Tuning a nanobody against a DUF1659 protein

The target was a small DUF1659 domain-containing protein from the Bacillaceae. The site lay mostly on its beta strands, with Val14, Asp16, Ala26, Tyr28 and Thr30 on one part and the stretch from Tyr61 to Glu64 on another, bordered by the loop residues Pro59 and Leu60 and the helical Tyr46.

Target sequence: MAVAEKVNSRLSLVLDDGNDLMTGKALYKTKSFNNVKPEATSDQLYVIATAVAGLQERPLYNVERQDEYDITQE

The binder was a 120-residue nanobody, which started as: QVQLQESGGGLVQAGGSLRLSCAASGSTSRIQKTGWYRQAPGKEREQVAGIYRFGSIIYADSVKGRFTISRDNDTVYLQMNSLKPEDTAVYYCAADALSPRGPYERDIYWGQGTQVTVSS

Numbering runs sequentially along each chain, without an antibody scheme. All structures and effects here were computed, and none was confirmed by experiment. Each round made substitutions in the baseline, meaning the best design so far, and was compared with it.

Round 1 changed the binder's glutamine 32 to glutamate, phenylalanine 54 to arginine and leucine 98 to phenylalanine. Gln32, in CDR1, had hydrogen bonded to the target's Asn62 and the backbone of Tyr61. Phe54, in CDR2, had rested against target Tyr46 and Leu60 through Val63, and Leu98, in CDR3, against Asn62. The variant's predicted affinity came out far behind the baseline, and no reliable pose emerged. Putting a charge into the largely hydrophobic patch around position 54 may have been costly, though any of the three could have contributed.

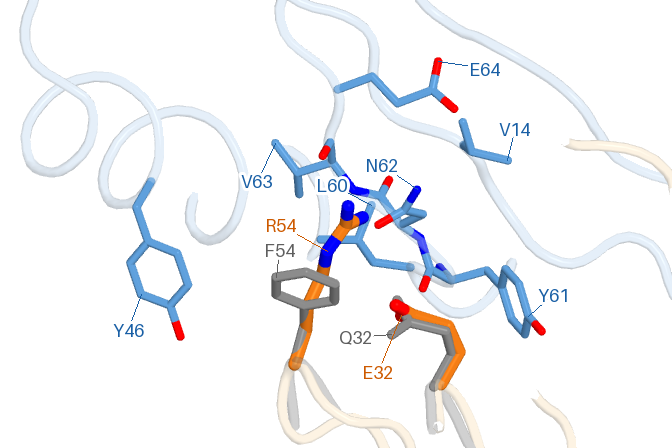
Phenylalanine 54 to arginine and glutamine 32 to glutamate, overlaid on the earlier pose near target Tyr46 and Leu60 through Glu64, with old side chains gray, new ones orange and target residues blue. Here and below, any dashes link polar atoms that lie close in one sampled model; a bond that most other predictions lack is treated as absent in the text.

Round 2 changed glutamine 32 to tyrosine, tyrosine 52 to lysine and arginine 106 to valine. Besides Gln32's bonds, this involved CDR2's Tyr52, which had hydrogen bonded to target Asp16 and leaned on Pro59 and Tyr61. CDR3's Arg106 had formed a salt bridge with Asp16, hydrogen bonded to Tyr28 and lain against Ala26 and Tyr61. Relative to the baseline, the set was predicted to strongly disfavor complex formation. The binder could not be placed with confidence, perhaps because both partners of Asp16 had been replaced at once.

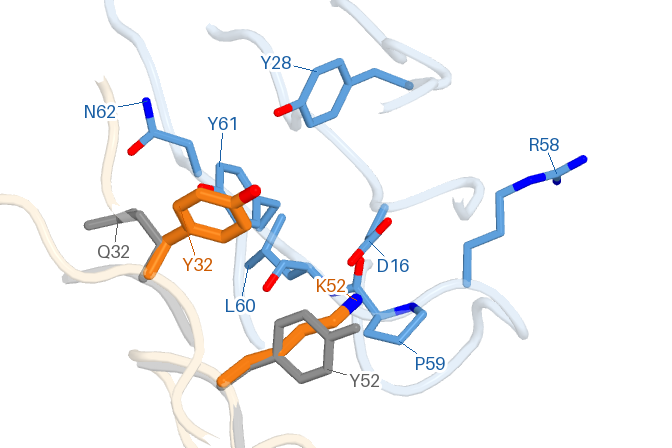
Tyrosine 52 to lysine and glutamine 32 to tyrosine, overlaid on the earlier pose near target Asp16, Pro59, Tyr61 and Asn62.

Round 3 changed only tyrosine 52 to phenylalanine, removing the hydroxyl from the ring that touched target Asp16, Pro59 and Tyr61. The variant was a worse predicted binder than the baseline. Phe52 kept all three neighbors but lost the hydrogen bond to Asp16, which suggests that the hydroxyl mattered beyond the packing of the ring.

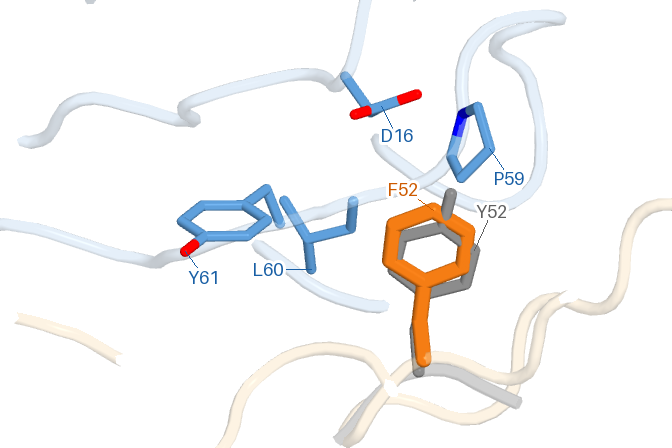
Tyrosine 52 to phenylalanine beside target Asp16, Pro59 and Tyr61.

Round 4 changed serine 56 to valine and leucine 98 to tyrosine. Ser56, in CDR2, had touched target Pro59, and Leu98 had touched Asn62. The computed strength of binding shrank sharply, and the pose became uncertain. Both replacements were bulkier, so crowding is possible, but there were no dependable contacts to show it.

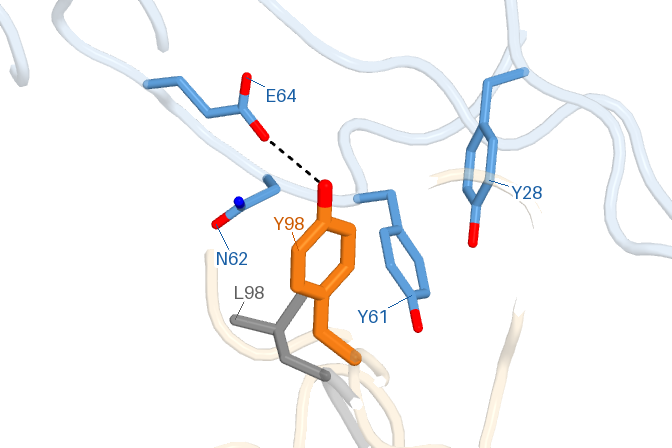
Leucine 98 to tyrosine near target Tyr28, Tyr61, Asn62 and Glu64.

Round 5 changed aspartate 96 to glutamine and arginine 106 to lysine. Asp96, in CDR3, had only grazed target Tyr61, whereas Arg106 had bonded to Asp16 and Tyr28. Introducing the pair lowered predicted binding. Gln96 remained marginal, and Lys106 still lay against Ala26, Tyr28 and Tyr61 but made neither the salt bridge nor the hydrogen bond. Lysine's single amine probably could not span two partners as arginine's broad guanidinium group did, although the substitution at 96 may have played a part.

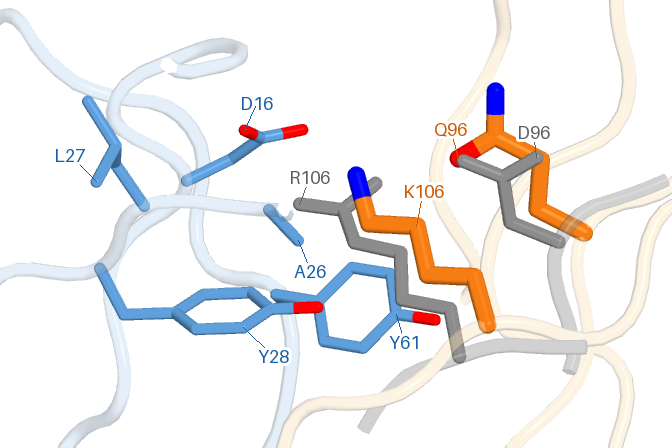
Arginine 106 to lysine and aspartate 96 to glutamine near target Asp16, Ala26, Tyr28 and Tyr61.

Round 6 changed arginine 106 to tyrosine alone, putting an aromatic ring at the position that had linked target Asp16, Tyr28 and Tyr61. With it, the modelled binder appeared to bind less tightly and had no trustworthy pose. A neutral ring cannot form a salt bridge, and its aromatic character apparently did not compensate.

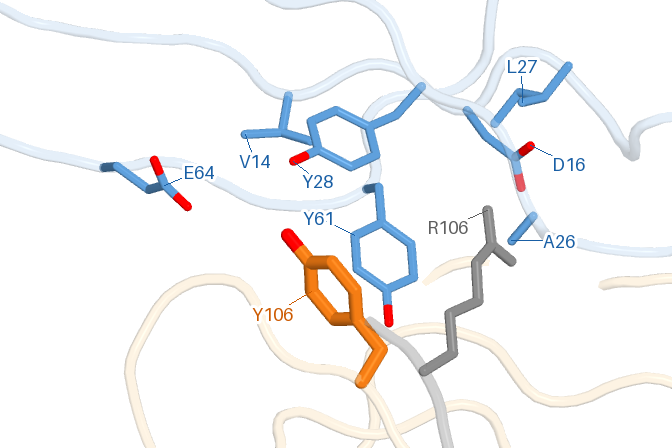
Arginine 106 to tyrosine among target Val14, Asp16, Ala26, Tyr28 and Tyr61.

Round 7 changed phenylalanine 54 to methionine, glutamate 105 to methionine and arginine 106 to threonine. Glu105, in CDR3, had made no lasting target contact, while Phe54 had covered the Tyr46 patch and Arg106 had paired with Asp16. Predicted affinity came out far behind the baseline, with no settled pose. Replacing two extensively engaged side chains together was the likely cause.

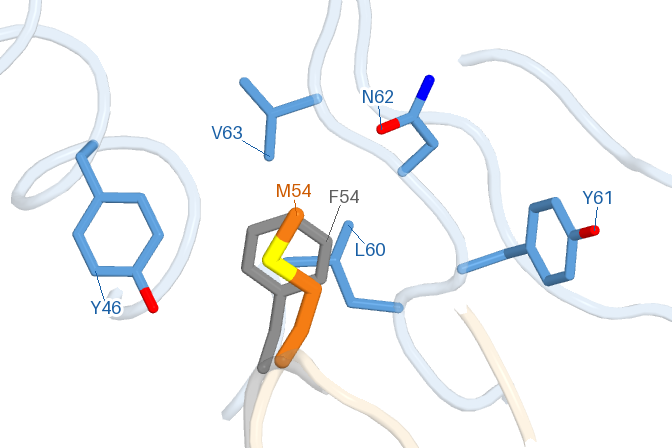
Phenylalanine 54 to methionine near target Tyr46 and Leu60 through Val63.

Round 8 changed just phenylalanine 54 to leucine, at the contact with target Tyr46 and Leu60 through Val63. Relative to the baseline, this seemed in the prediction to disfavor complex formation, and the pose was unreliable. Since leucine is also hydrophobic, the patch probably called for the size and flat face of an aromatic ring.

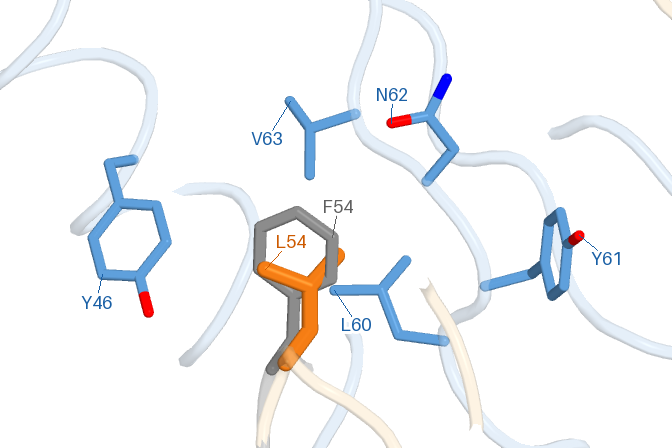
Phenylalanine 54 to leucine near target Tyr46, Leu60, Tyr61 and Val63.

Round 9 changed lysine 33 to glutamate and phenylalanine 54 to asparagine. Lys33, in CDR1, had lightly brushed target Asp16 and Tyr61, and Phe54 had sat against Tyr46 and Leu60 through Val63. The variant was a much worse predicted binder than the baseline and found no convincing placement. Glu33 may have been repelled by Asp16, and the small, polar Asn54 may have left its patch poorly covered, but the two effects could not be separated.

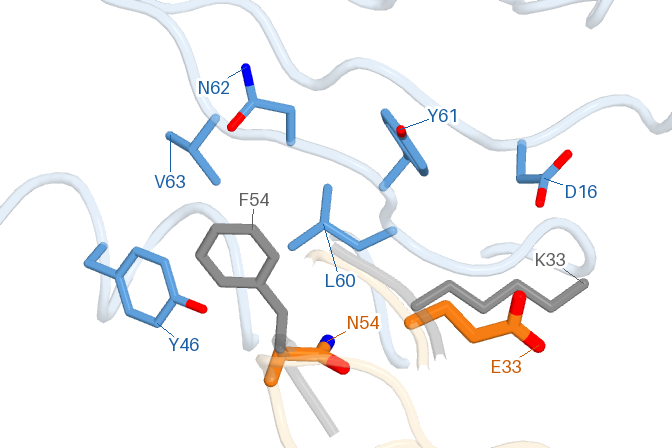
Phenylalanine 54 to asparagine and lysine 33 to glutamate near target Asp16, Tyr46 and Leu60 through Val63.

Round 10 changed glutamine 32 to arginine and leucine 98 to proline. Both old residues had contacted target Asn62, and Gln32 had also bonded to the Tyr61 backbone. The computed strength of binding persisted at about the same level. Arg32 kept a hydrogen bond to Asn62 but lost the backbone bond, while Pro98 lay against Tyr61. The binder's Asp96 and the backbone of Ala97 gained hydrogen bonds to Tyr61, so gains and losses may have balanced. The starting design remained the baseline.

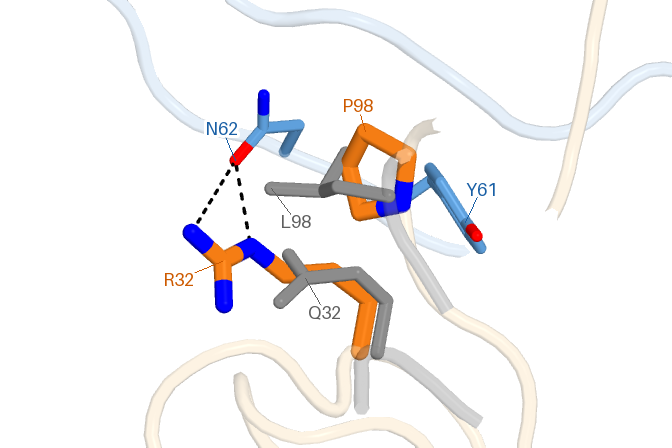
Glutamine 32 to arginine and leucine 98 to proline beside target Tyr61 and Asn62.

Round 11 changed arginine 106 to histidine, again at the side chain bonded to target Asp16 and Tyr28. Introducing it lowered predicted binding. His106 reached only Ala26. The binder's Lys33 picked up a salt bridge to Asp16 and Asp96 bonded to Tyr61, but these apparently did not make up for arginine's combination of reach, charge and packing.

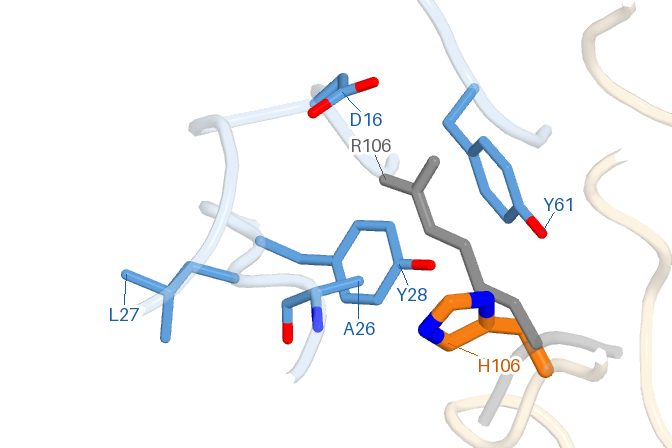
Arginine 106 to histidine near target Asp16, Ala26, Tyr28 and Tyr61.

Round 12 changed tyrosine 52 to glycine and aspartate 96 to asparagine. Tyr52 had spanned target Asp16, Pro59 and Tyr61, while Asp96 had scarcely reached Tyr61. With these, the modelled binder appeared to bind far less tightly, and its position was unresolved. Glycine gave up both ring and hydroxyl, making it the likelier culprit, though Asn96 was not tested alone.

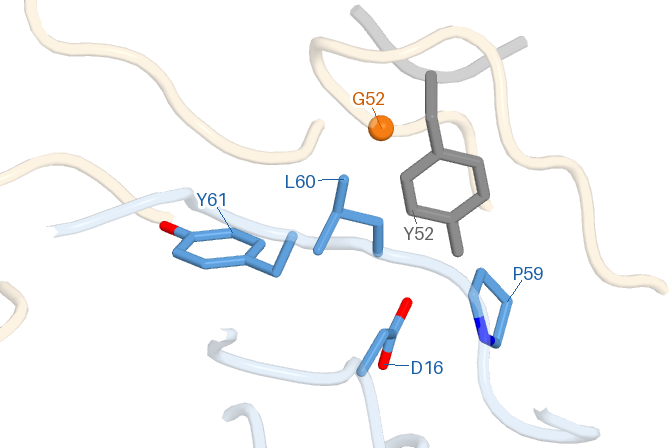
Tyrosine 52 to glycine near target Asp16, Pro59 and Tyr61.

Round 13 changed tyrosine 52 to phenylalanine, phenylalanine 54 to arginine and serine 56 to lysine. These CDR2 residues had touched target Asp16, the Tyr46 patch and Pro59, respectively. Predicted affinity came out far behind the baseline, without a credible pose. The loss exceeded that from Phe52 alone, suggesting that one or both of the long, charged side chains suited this mostly nonpolar surface poorly.

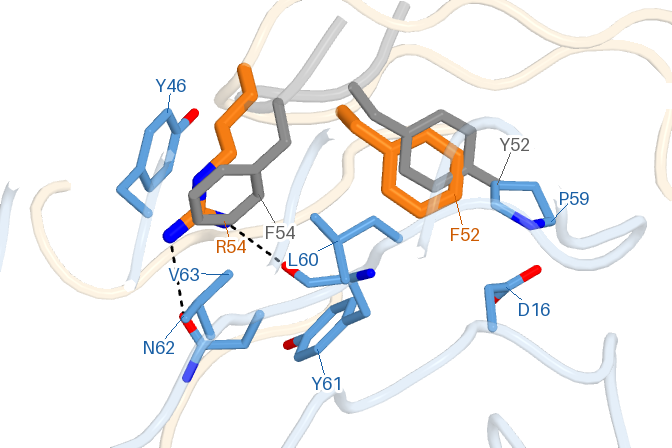
Phenylalanine 54 to arginine and tyrosine 52 to phenylalanine near target Asp16, Tyr46 and Pro59 through Val63.

Round 14 changed glutamine 32 to isoleucine and phenylalanine 54 to tyrosine. Both old residues had contacted target Tyr61 and Asn62, Gln32 through hydrogen bonds and Phe54 through packing. Relative to the baseline, the pair was predicted to disfavor complex formation, and no firm pose was found. Isoleucine's side chain cannot hydrogen bond, while tyrosine adds a hydroxyl that needs room, and this round alone could not say which mattered.

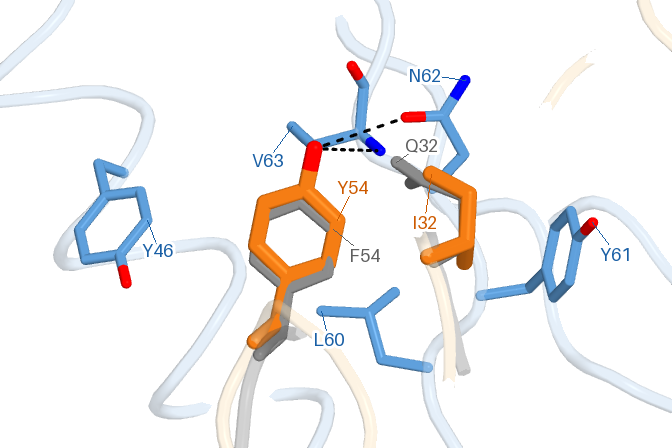
Phenylalanine 54 to tyrosine and glutamine 32 to isoleucine near target Tyr46 and Leu60 through Val63.

Round 15 changed glutamine 32 to arginine and phenylalanine 54 to tyrosine, at the same two positions flanking target Tyr61 and Asn62. The variant was a better predicted binder and became the baseline. Arg32 lay against Tyr61 and hydrogen bonded to Asn62. Tyr54 retained the ring's packing and added a hydrogen bond to the Val63 backbone. That bond plausibly helped, although Tyr54 was never tried alone. The only difference from round 14 was at position 32, where arginine was clearly preferred to isoleucine, probably because it could hydrogen bond.

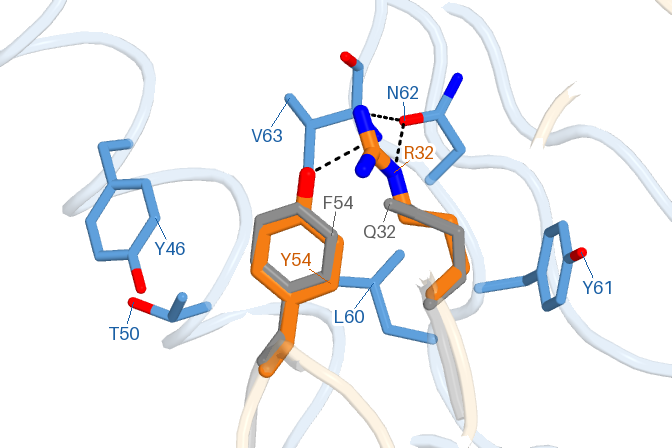
Phenylalanine 54 to tyrosine and glutamine 32 to arginine near target Tyr46, Thr50 and Leu60 through Val63.

Round 16 changed tyrosine 104 to arginine in CDR3. Tyr104 had contacted target Val14 and Tyr28 in the starting design, but in the current baseline it only skimmed Tyr28. The computed strength of binding grew, and Arg104 was carried forward. It packed against Val14 and Tyr28, bonded to Tyr28 through its backbone and formed a salt bridge with Glu64. Arginine likely fitted because its long stem could cover nonpolar surface while its tip reached an acid.

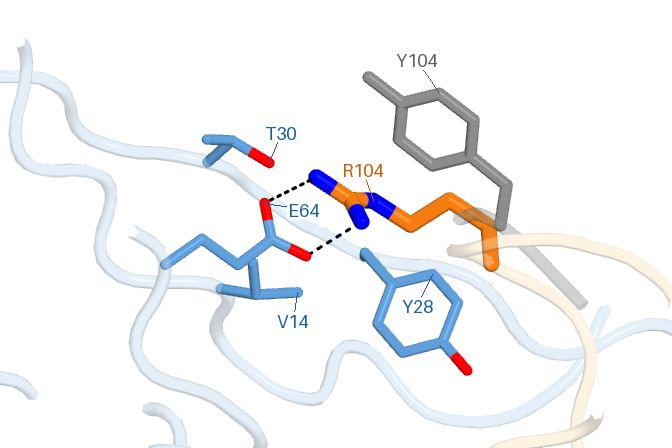
Tyrosine 104 to arginine among target Val14, Tyr28, Thr30 and Glu64.

Round 17 changed arginine 32 to threonine, where Arg32 had rested on target Tyr61 and bonded to Asn62. Introducing it left predicted binding essentially intact. Thr32 packed against and hydrogen bonded to Tyr61, and the binder's Arg53 took over bonding to Asn62, while Asp96 lost its packing against Tyr61. Position 32 therefore seemed to need neither length nor positive charge, provided some hydrogen bonding remained. The baseline kept Arg32.

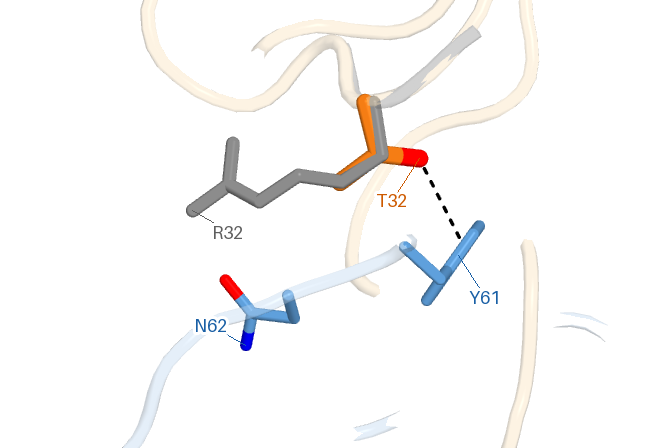
Arginine 32 to threonine beside target Tyr61 and Asn62.

Round 18 changed serine 56 to threonine, proline 103 to arginine and isoleucine 108 to aspartate. Ser56 had touched target Pro59. In CDR3, Pro103 had hardly reached Glu64 and Ile108 had made no persistent contact. With these, the modelled binder appeared to bind more tightly, and all three were kept. Thr56 stayed against Pro59, Arg103 formed a salt bridge with Glu64, and Asp108 still had no steady partner. Arg104 gained a hydrogen bond to target Thr30 and Arg106 one to Tyr61, while Leu98 lost contact with Asn62. The added salt bridge is an appealing explanation, but no substitution was isolated.

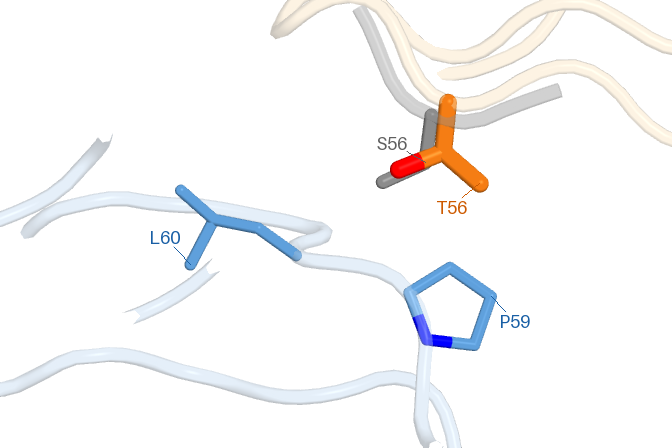
Serine 56 to threonine beside target Pro59 and Leu60.

The round 18 design was the best overall, with a confident modelled interface and far better predicted binding than the start. It carried Arg32, Tyr54, Thr56, Arg103, Arg104 and Asp108.

Final sequence: QVQLQESGGGLVQAGGSLRLSCAASGSTSRIRKTGWYRQAPGKEREQVAGIYRYGTIIYADSVKGRFTISRDNDTVYLQMNSLKPEDTAVYYCAADALSPRGRRERDDYWGQGTQVTVSS

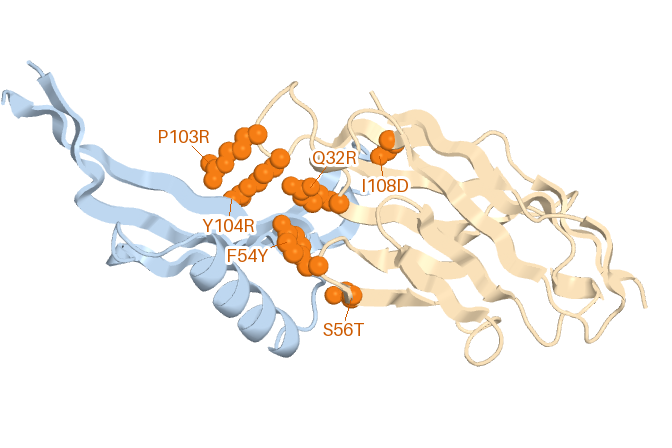
The whole final complex, with the target pale blue, the binder pale orange and side chains that differ from the start as orange spheres.

For this target, the predictions favored aromatic rings in CDR2 and arginines in CDR3, arranged around the target's Tyr61. Binder position 52 preferred tyrosine, whose hydroxyl reached target Asp16. Position 54 suited an aromatic ring against Tyr46 and Leu60 through Val63, with tyrosine also bonding to Asn62 and the Val63 backbone in the final design. Position 106 preferred arginine, which joined Asp16, Tyr28 and Tyr61. Arginine at 104 was favored near Glu64, as was arginine at 103 on less direct evidence.

Position 32 accepted glutamine, arginine or threonine bonding to Tyr61 or Asn62, and position 56 accepted a small serine or threonine beside Pro59. The predictions argued against removing the hydroxyl at 52, replacing the ring at 54, putting isoleucine at 32, or exchanging Arg106 for any of the alternatives tried.